This is a worked study of a small protein designed to bind DNA polymerase III subunit psi from bacteria, a component of the machinery that copies the bacterial chromosome. Every structure, contact and outcome here comes from computation; nothing was measured at the bench.

Target sequence: MLTPEIKTNLILKEIGIKRYSLRTNSDQSLQKKLHLYQKGNILALLENPFRDFNDQYKDLLRAIISSTNLDKGKEINKTITYCSNNELVEEIKDFEKLKLIIFFGKNSFEYNLDCPFIKAPSLNNLANDKNLKKNLWLDIKQNLKID

Starting binder sequence: DPDVNYTPRQVEMILFLYSMLIMRLKRAIRKTKSKKLKKRLEEELSEAQFQKAVYFFLFAPPVNQ

Backbone model:
């Protein structure tokens, strides 16, 4: 005669297997990827890796960074995963000699950094709208205090 | 000036001229032996690259038609 405890243990094994799979999926869905591209003193935060851009978007991003006149130096590509804004801030702090950070795309980043930070439209939206380009260029000048 | 309206042909010409200037500056830097002149040429190259980047950023035609 099976006791209630033995029947309960059998049910929990089946539930445990399913819950393990669901927890694995939930853990993956809670993490976000961000692709960091540093050129000189500028850090670009990207929704897609720089190497995956078509030539037009690569050229646009290079032009945006070069328009700061702070693009001389090392070029670093890094992909990170993070769950919170605090983790993102810690990853950004590992980059040396930053003078400007630009996040391209939709974001909810809420923490201030010691380095100037710009929220910019996606590269796709920038490529298709001269007013967005003008606004970004003015934001860059203001944050870098270029007259 | 971001408010200036350049035609696509004007933008193409401006970008071409800066590209040619950049190429000539890079060639001159490779050929010069004077450390002082080389530094001056490198400053001119940086300025030309900066100006080309601003024109391309602000005025290059849209990716999608």
């Amino acid at each position: 005669m099976l006791t209630p405890e033995i029947k309960t243990n059998l049910i929990l094994k089946e539930i445990g297997i399913k819950r393990y799979s669901l927890r694995t999926n939930s853990d993956q869905s809670l993490q976000k990827k961000l692709h960091l591209y540093q050129k000189g003193n500028i850090l670009a935060l990207l929704e897609n890796p720089f190497r995956d851009f078509n030539d037009q978007y690569k050229d646009l991003l290079r032009a945006i960074i070069s328009s700061t006149n702070l693009d001389k130096g090392k070029e670093i590509n890094k992909t990170i995963t993070y769950c919170s804004n605090n983790e993102l801030v810690e990853e950004i702090k590992d980059f040396e000699k930053l003078k400007l950070i630009i996040f391209f795309g939709k974001n909810s980043f809420e923490y201030n950094l010691d380095c100037p930070f710009i929220k910019a439209p996606s590269l796709n939206n920038l490529a298709n709208d001269k007013n967005l380009k003008k606004n970004l260029w003015l934001d860059i000048k203001q944050n870098l205090k270029i007259d | 000036d971001p408010d200036v309206n350049y035609t696509p042909r004007q933008v193409e010409m401006i970008l071409f001229l800066y590209s040619m200037l950049i190429m000539r500056l890079k060639r001159a830097i490779r050929k010069t032996k004077s450390k002082k002149l080389k530094k001056r040429l490198e400053e001119e190259l940086s300025e030309a690259q900066f100006q080309k980047a601003v024109y391309f950023f602000l005025f290059a035609p849209p990716v999608n038609q």

The starting binder has 65 residues and sits against two helical stretches of the target, residues 56 to 67 and 127 to 140, along with the loop residues Asn69 and Lys72. Most of its contacts come from its second helix. There, Phe57 reaches the target's Ala63, Ile64, Lys133, Leu136 and Trp137, while its backbone hydrogen-bonds to Lys133. Ala53 rests on Ala63 and Ser66, Phe56 touches Asp59 and Ala63, Val54 meets Ser67 and Trp137, Leu58 meets Trp137, and Phe50 covers Ser67 and Asn69. Ser46 hydrogen-bonds to Lys72. In the loop after the helix, Ala60 offers a second backbone hydrogen bond to Lys133 and Val63 lies on Gln56. At the other end of the chain, Pro2 touches Lys134 and Trp137, and Asp3 forms a salt bridge with Lys134.

In each round, a replacement is made in the template, the best design so far, and the two are compared.

Problem: Ala53 lies on the binder's second helix, facing the target. Compare the Ala53→Glu variant with the template: which is predicted to bind the target more tightly?

Solution: The template, by a large predicted margin, so it stays. Its Ala53 is a small, nonpolar side chain resting on the target's Ala63 and Ser66. For Glu53 the model offers no placement it trusts, so there are no new contacts to read. A likely reason is that a longer, charged side chain suits this close-fitting spot poorly.

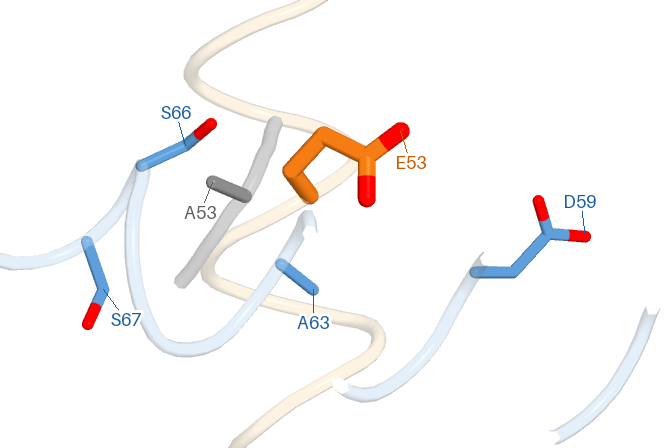
Ala53→Glu in close-up, with the old side chain in gray, the new one in orange, and the target's Asp59, Ala63, Ser66 and Ser67 in blue. Here and below, any dashes link polar atoms that lie close in one sampled model; only those that persist from model to model count as bonds in the text.

Problem: The same position now receives a side chain that is uncharged and only modestly larger. What is the verdict on Ala53→Val?

Solution: Detrimental, and again the predicted loss is large; the template is unchanged. Valine is nonpolar, as alanine is, yet the model cannot place it with confidence against Ala63 and Ser66 either. Since charge is absent here, size alone may be enough to cause trouble at this position.

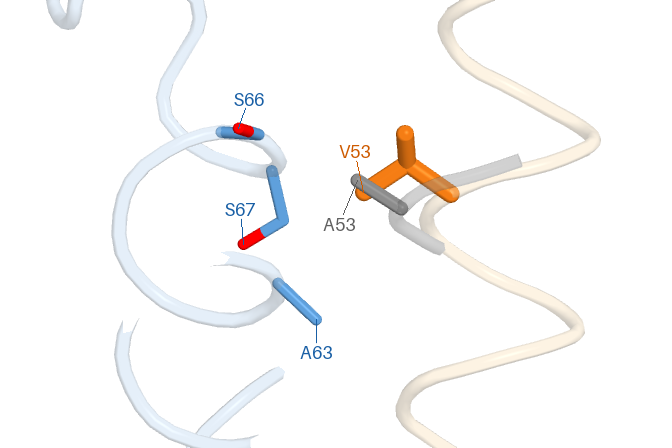
Ala53→Val in close-up, with the target's Ala63, Ser66 and Ser67.

Problem: Asn64 is the next-to-last residue of the binder, in the loop after the second helix, and has no steady contact with the target. Does Asn64→Thr reduce the predicted affinity?

Solution: No, the predicted affinity holds about steady, and the template is kept. Thr64 makes only a marginal contact with the target's Gln56. Elsewhere, the binder's Ser46 picks up a hydrogen bond to Asn69. One small polar residue takes the place of another at the edge of the interface, which probably leaves little to gain or lose.

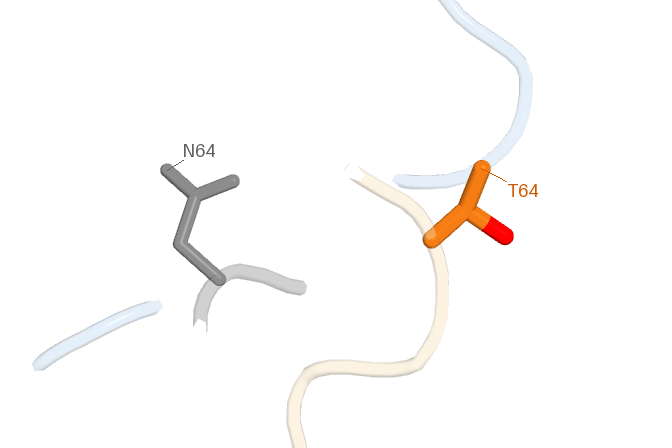
Asn64→Thr in close-up, with the old binder laid onto the new pose; no target residue is near enough to be drawn.

Problem: Two replacements arrive together: Ser46→Asn near the start of the second helix's contact region, and Val63→Ile in the loop that follows the helix. Compare the Ser46→Asn/Val63→Ile variant with the template: which is predicted to bind more tightly?

Solution: The variant, which is predicted to be plainly better and becomes the template. Ser46 hydrogen-bonds to the target's Lys72; Asn46 instead hydrogen-bonds to Asn69 and lies against Lys72. Val63 touches only Gln56, whereas Ile63 reaches Gln56, Tyr57, Leu60 and Ala127. Both changes add contact, perhaps because both side chains are larger, but this round cannot say which one matters more.

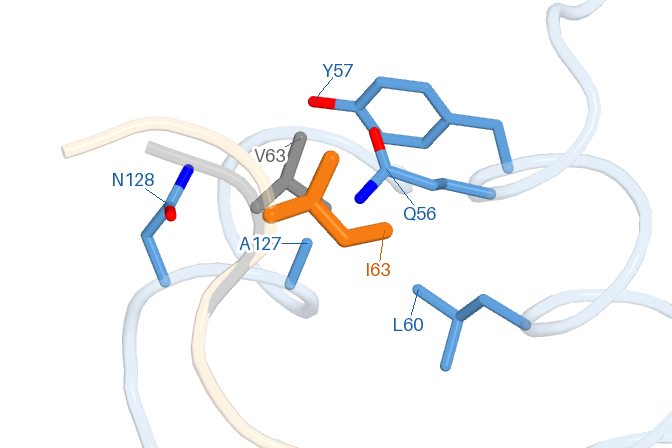
Val63→Ile in close-up, with the target's Gln56, Tyr57, Leu60, Ala127 and Asn128.

Problem: Phe50 sits one helical turn before Ala53 and covers the target's Ser67 and Asn69. What is the verdict on Phe50→Ala?

Solution: Beneficial, with a large predicted gain, and the variant becomes the template. This is surprising on contacts alone. Ala50 keeps Asn69 but gives up Ser67, Pro2 loses Trp137, and Asn46 loses its hydrogen bond to Asn69. The one gain is that Ala53 now also touches Ser67. The contact list doesn't account for the improvement; one possibility is that a large aromatic ring is a poor match for these small, polar target residues.

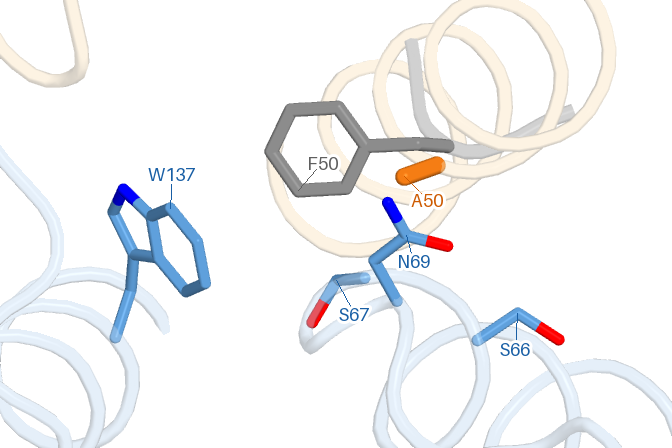
Phe50→Ala in close-up, with the target's Ser66, Ser67, Asn69 and Trp137.

Problem: Pro62, in the loop after the helix, makes only marginal contact with the target's Ala127 and Asn128. Does Pro62→Phe reduce the predicted affinity?

Solution: No, it appears steady, and the template stays. Phe62 does find more to touch, namely Gln56, Leu60 and Ala127, as might be expected of a larger nonpolar side chain. Yet the added contact brings no predicted benefit, a reminder that a longer contact list is not the same as tighter binding.

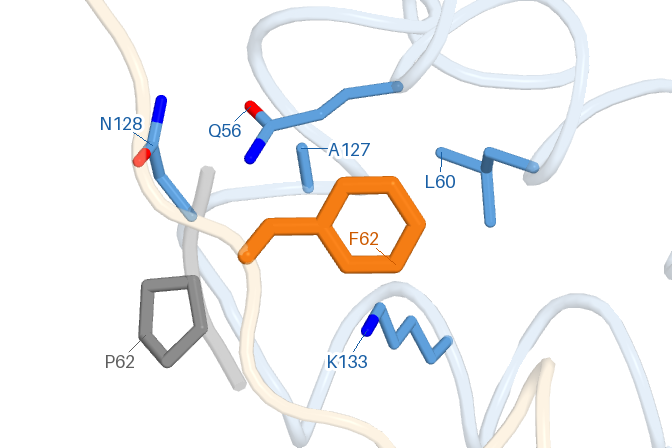
Pro62→Phe in close-up, with the target's Gln56, Leu60, Ala127, Asn128 and Lys133.

Problem: In the current template, Ile63 touches the target's Gln56, Tyr57 and Ala127. Compare the Ile63→Val variant with it: which is predicted to bind more tightly?

Solution: Neither; the two look equivalent, and the template stays. Val63, shorter by one carbon, retains Gln56 but loses Tyr57 and Ala127. Those two contacts therefore seem to carry little weight in this background. That leaves open how much isoleucine contributed when it arrived alongside Asn46.

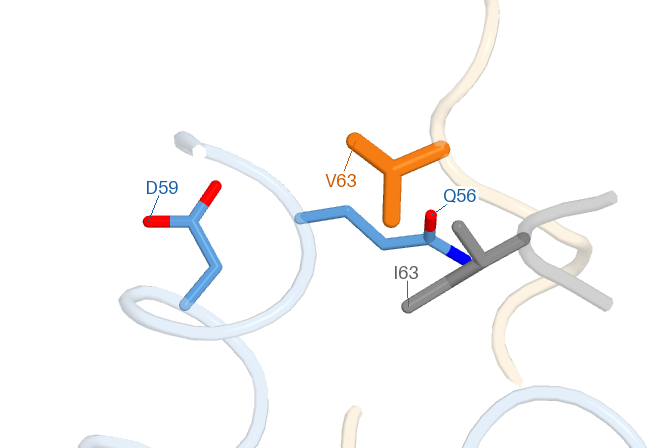
Ile63→Val in close-up, with the old binder laid onto the new pose and the target's Gln56 and Asp59.

Problem: Asp3, near the start of the binder, forms a salt bridge with the target's Lys134. What is the verdict on Asp3→Gln?

Solution: Neutral, by prediction, and the template is kept. Glutamine has no charge, so the salt bridge goes, and Gln3 finds no steady partner. Nearby, Pro2 lets go of Lys134 and Asn5 loses its hydrogen bond to Lys130. That all this costs nothing noticeable suggests that these contacts at the chain's start add little, perhaps because they lie at the edge of the interface.

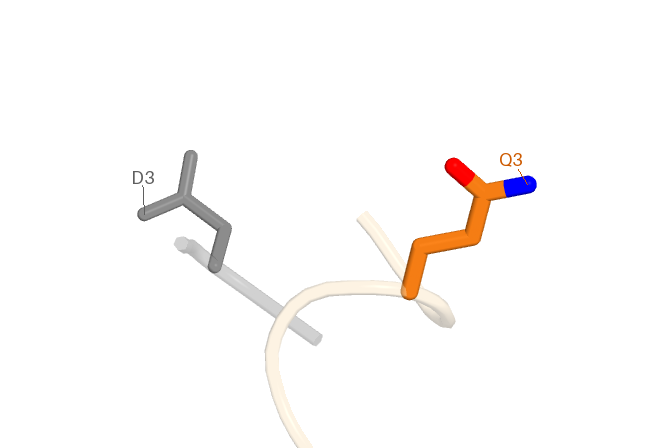
Asp3→Gln in close-up, with the old binder laid onto the new pose; no target residue is near enough to be drawn.

Problem: Phe57, on the second helix, touches the target's Ala63, Ile64, Lys133, Leu136 and Trp137. Does Phe57→Leu reduce the predicted affinity?

Solution: Yes, and by a large margin; the template stays. Leu57 keeps Ile64 and Lys133, including the backbone hydrogen bond to Lys133, but loses Ala63, Leu136 and Trp137. Leucine is nonpolar too, so greasiness alone doesn't seem to be enough. The likely shortfall is the size and aromatic character of phenylalanine. Smaller shifts occur nearby: Leu58 trades Lys133 for Lys134, and Asn5 loses its hydrogen bond to Lys130.

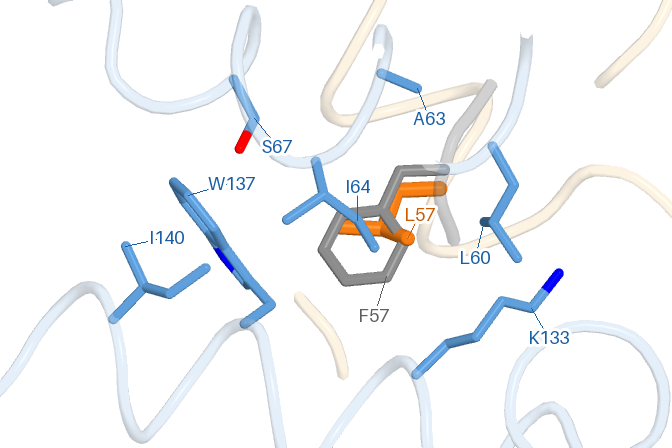
Phe57→Leu in close-up, with the target's Leu60, Ala63, Ile64, Ser67, Lys133, Trp137 and Ile140.

Problem: A pair comes next: Asn46→Leu, where the template's asparagine lies against Lys72, and Phe57→Ile. Compare the Asn46→Leu/Phe57→Ile variant with the template: which is predicted to bind more tightly?

Solution: The template, by a wide predicted margin, so it remains. Neither new side chain is placed with confidence, so their contacts can't be compared. Losing the aromatic ring at position 57 is a plausible contributor, in line with the leucine result there, but the effect of Asn46→Leu can't be separated from it.

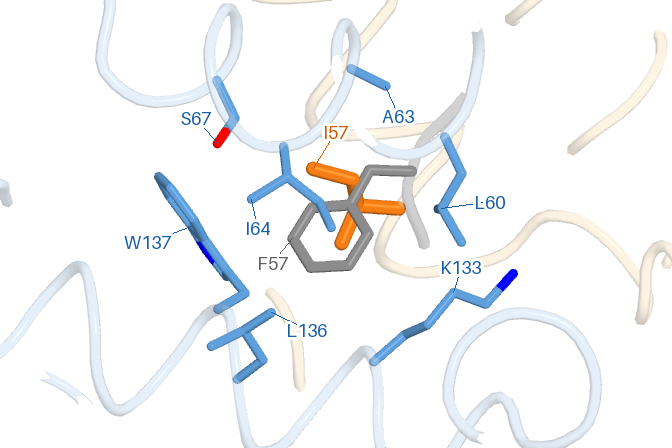
Phe57→Ile in close-up, with the target's Leu60, Ala63, Ile64, Ser67, Lys133, Leu136 and Trp137.

Problem: Glu47 has a marginal contact with the target's Asn69, and Leu58 touches Lys133 and Trp137. What is the verdict on Glu47→Lys/Leu58→Met?

Solution: Neutral, by prediction, and the template stays. Lys47 is as marginal as Glu47 despite its opposite charge. Met58 holds on to Lys133 and Trp137 and adds Lys134, which fits its being a nonpolar side chain of similar size to leucine. Around them, Ala50 and Phe57 gain Ser67, while Asn46 loses Lys72 and Phe57 loses Leu136. As the replacements are made together, small opposing effects could be hidden.

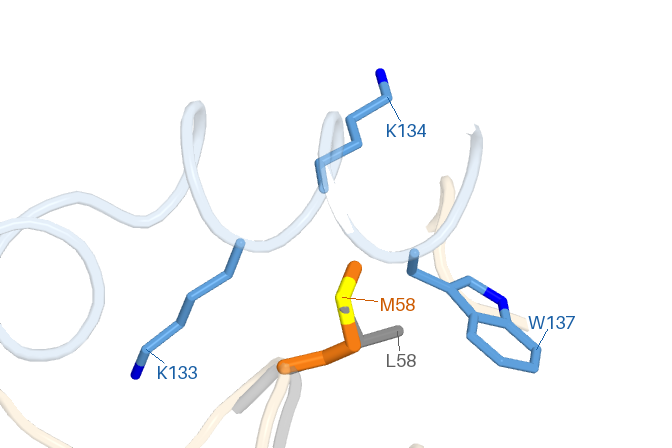
Leu58→Met in close-up, with the target's Lys133, Lys134 and Trp137.

Problem: Position 53 returns, now with Ala53 touching Ala63, Ser66 and Ser67 in the template. Does Ala53→Lys reduce the predicted affinity?

Solution: Yes, by a large margin, and the template is kept. The model has no reliable placement for Lys53. Glutamate, valine and lysine differ in charge and polarity, but all are bigger than alanine, so limited room remains the simplest shared explanation.

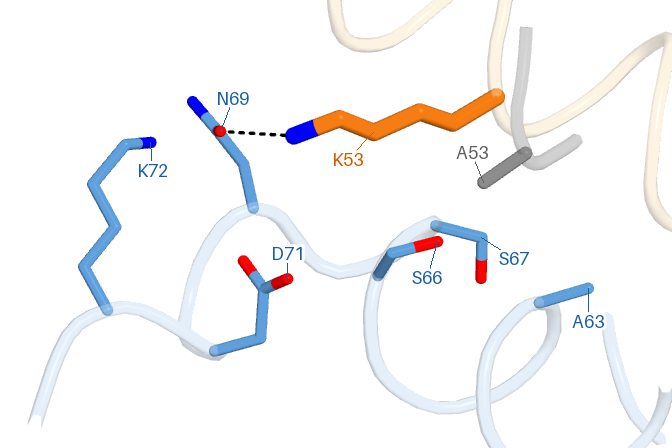
Ala53→Lys in close-up, with the target's Ala63, Ser66, Ser67, Asn69, Asp71 and Lys72.

Problem: The same lysine is now combined with a change in the loop. Compare the Ala53→Lys/Ile63→Leu variant with the template: which is predicted to bind more tightly?

Solution: The template, again by a large predicted margin, and it stays. Neither Lys53 nor Leu63 is placed with confidence. Lysine at position 53 fares just as badly on its own, so it could account for the loss; what leucine does at position 63 remains unknown.

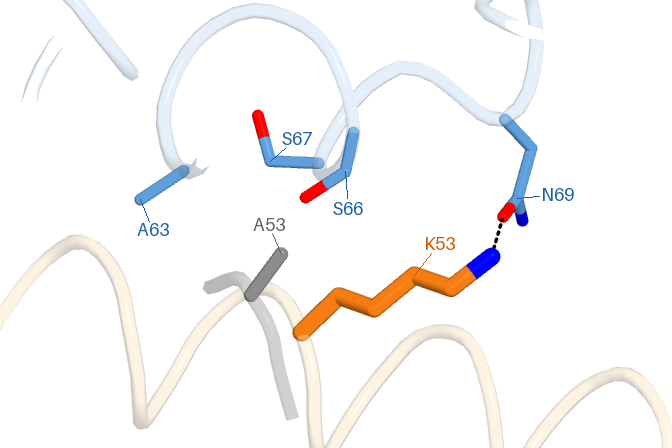
Ala53→Lys, from the variant that also carries Ile63→Leu, in close-up with the target's Ala63, Ser66, Ser67 and Asn69.

Problem: Leu58, near the end of the second helix, touches the target's Lys133 and Trp137. What is the verdict on Leu58→Trp?

Solution: Detrimental, with a large predicted loss; the template is unchanged. A tryptophan might look like a good partner for the target's own Trp137, but the model gives Trp58 no trustworthy placement. Its much larger side chain may simply be too big for the space leucine occupies.

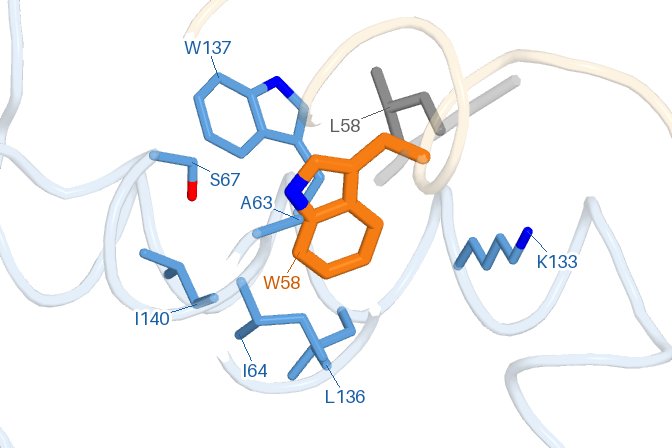
Leu58→Trp in close-up, with the target's Ala63, Ile64, Ser67, Lys133, Leu136, Trp137 and Ile140.

Problem: Tyr55 is on the second helix but has no steady contact with the target. Does Tyr55→Phe reduce the predicted affinity?

Solution: No, it is predicted to rise plainly, and the variant becomes the template. Phe55 has no steady target contact either, so the interface doesn't explain the gain. The replacement removes only a hydroxyl group, and the benefit may come from within the binder itself, though nothing here confirms that.

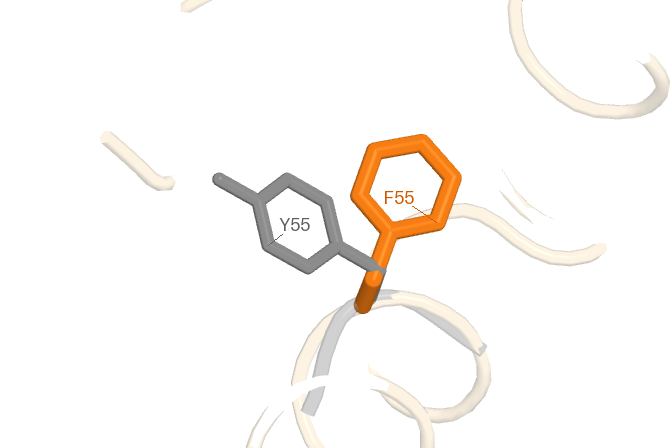
Tyr55→Phe in close-up; no target residue is near enough to be drawn.

Problem: Leu58 is tested once more, with a smaller aromatic ring than tryptophan's. Compare the Leu58→Phe variant with the template: which is predicted to bind more tightly?

Solution: The template, by a large predicted margin, so it stands. Phe58 itself loses nothing: it keeps Lys133 and Trp137 and gains Lys134. The losses are next door, where Phe57 gives up Ala63 and Leu136 while gaining Leu60, and Ala50 gives up Asn69. The bulkier ring probably disturbs its neighbor's better-placed one.

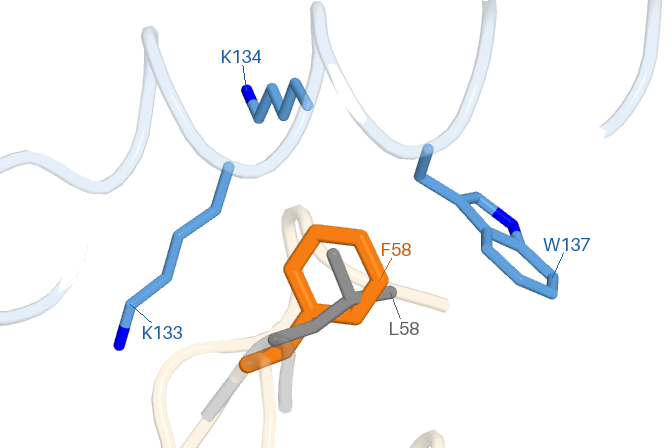
Leu58→Phe in close-up, with the target's Lys133, Lys134 and Trp137.

The best design overall is therefore the last template, which carries Ser46→Asn, Phe50→Ala, Tyr55→Phe and Val63→Ile. It is predicted to bind far better than the starting design, and its modelled interface is confident.

Final binder sequence: DPDVNYTPRQVEMILFLYSMLIMRLKRAIRKTKSKKLKKRLEEELNEAQAQKAVFFFLFAPPINQ

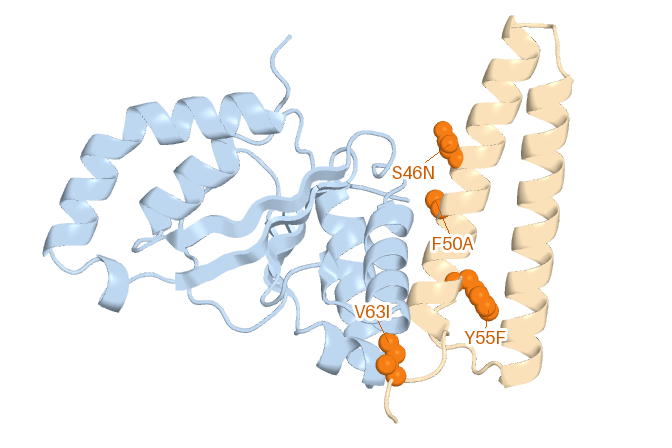
The whole final complex, with the target in pale blue, the binder in pale orange, and the side chains that differ from the starting design shown as orange spheres.

What, then, does this target want from a binder? The predictions favor a helix whose central contacts are nonpolar and closely sized. At position 57 they favor phenylalanine, set among the target's Ala63, Ile64, Lys133, Leu136 and Trp137; leucine fares far worse, and isoleucine fails in a pair. Position 53, against Ala63, Ser66 and Ser67, calls for alanine, and every larger side chain tried there is predicted to do great harm. Position 58, beside Lys133 and Trp137, suits leucine, appears to tolerate methionine, and should not be given a bulky aromatic ring.

Bulk is also best avoided at position 50, near Ser67 and Asn69, where alanine is strongly preferred to phenylalanine. Phenylalanine is favored over tyrosine at position 55, for reasons the contacts don't reveal. Asparagine at 46 and isoleucine at 63 help as a pair, but their separate shares are unresolved, and valine does about as well at 63 in the later background. The edges are more forgiving: the salt bridge from position 3 to Lys134 seems dispensable, and changes at 62 and 64 make little difference. The broader lesson is to protect the fit at the center before adding contacts at the rim, and to remember that all of this remains a prediction until binding is measured.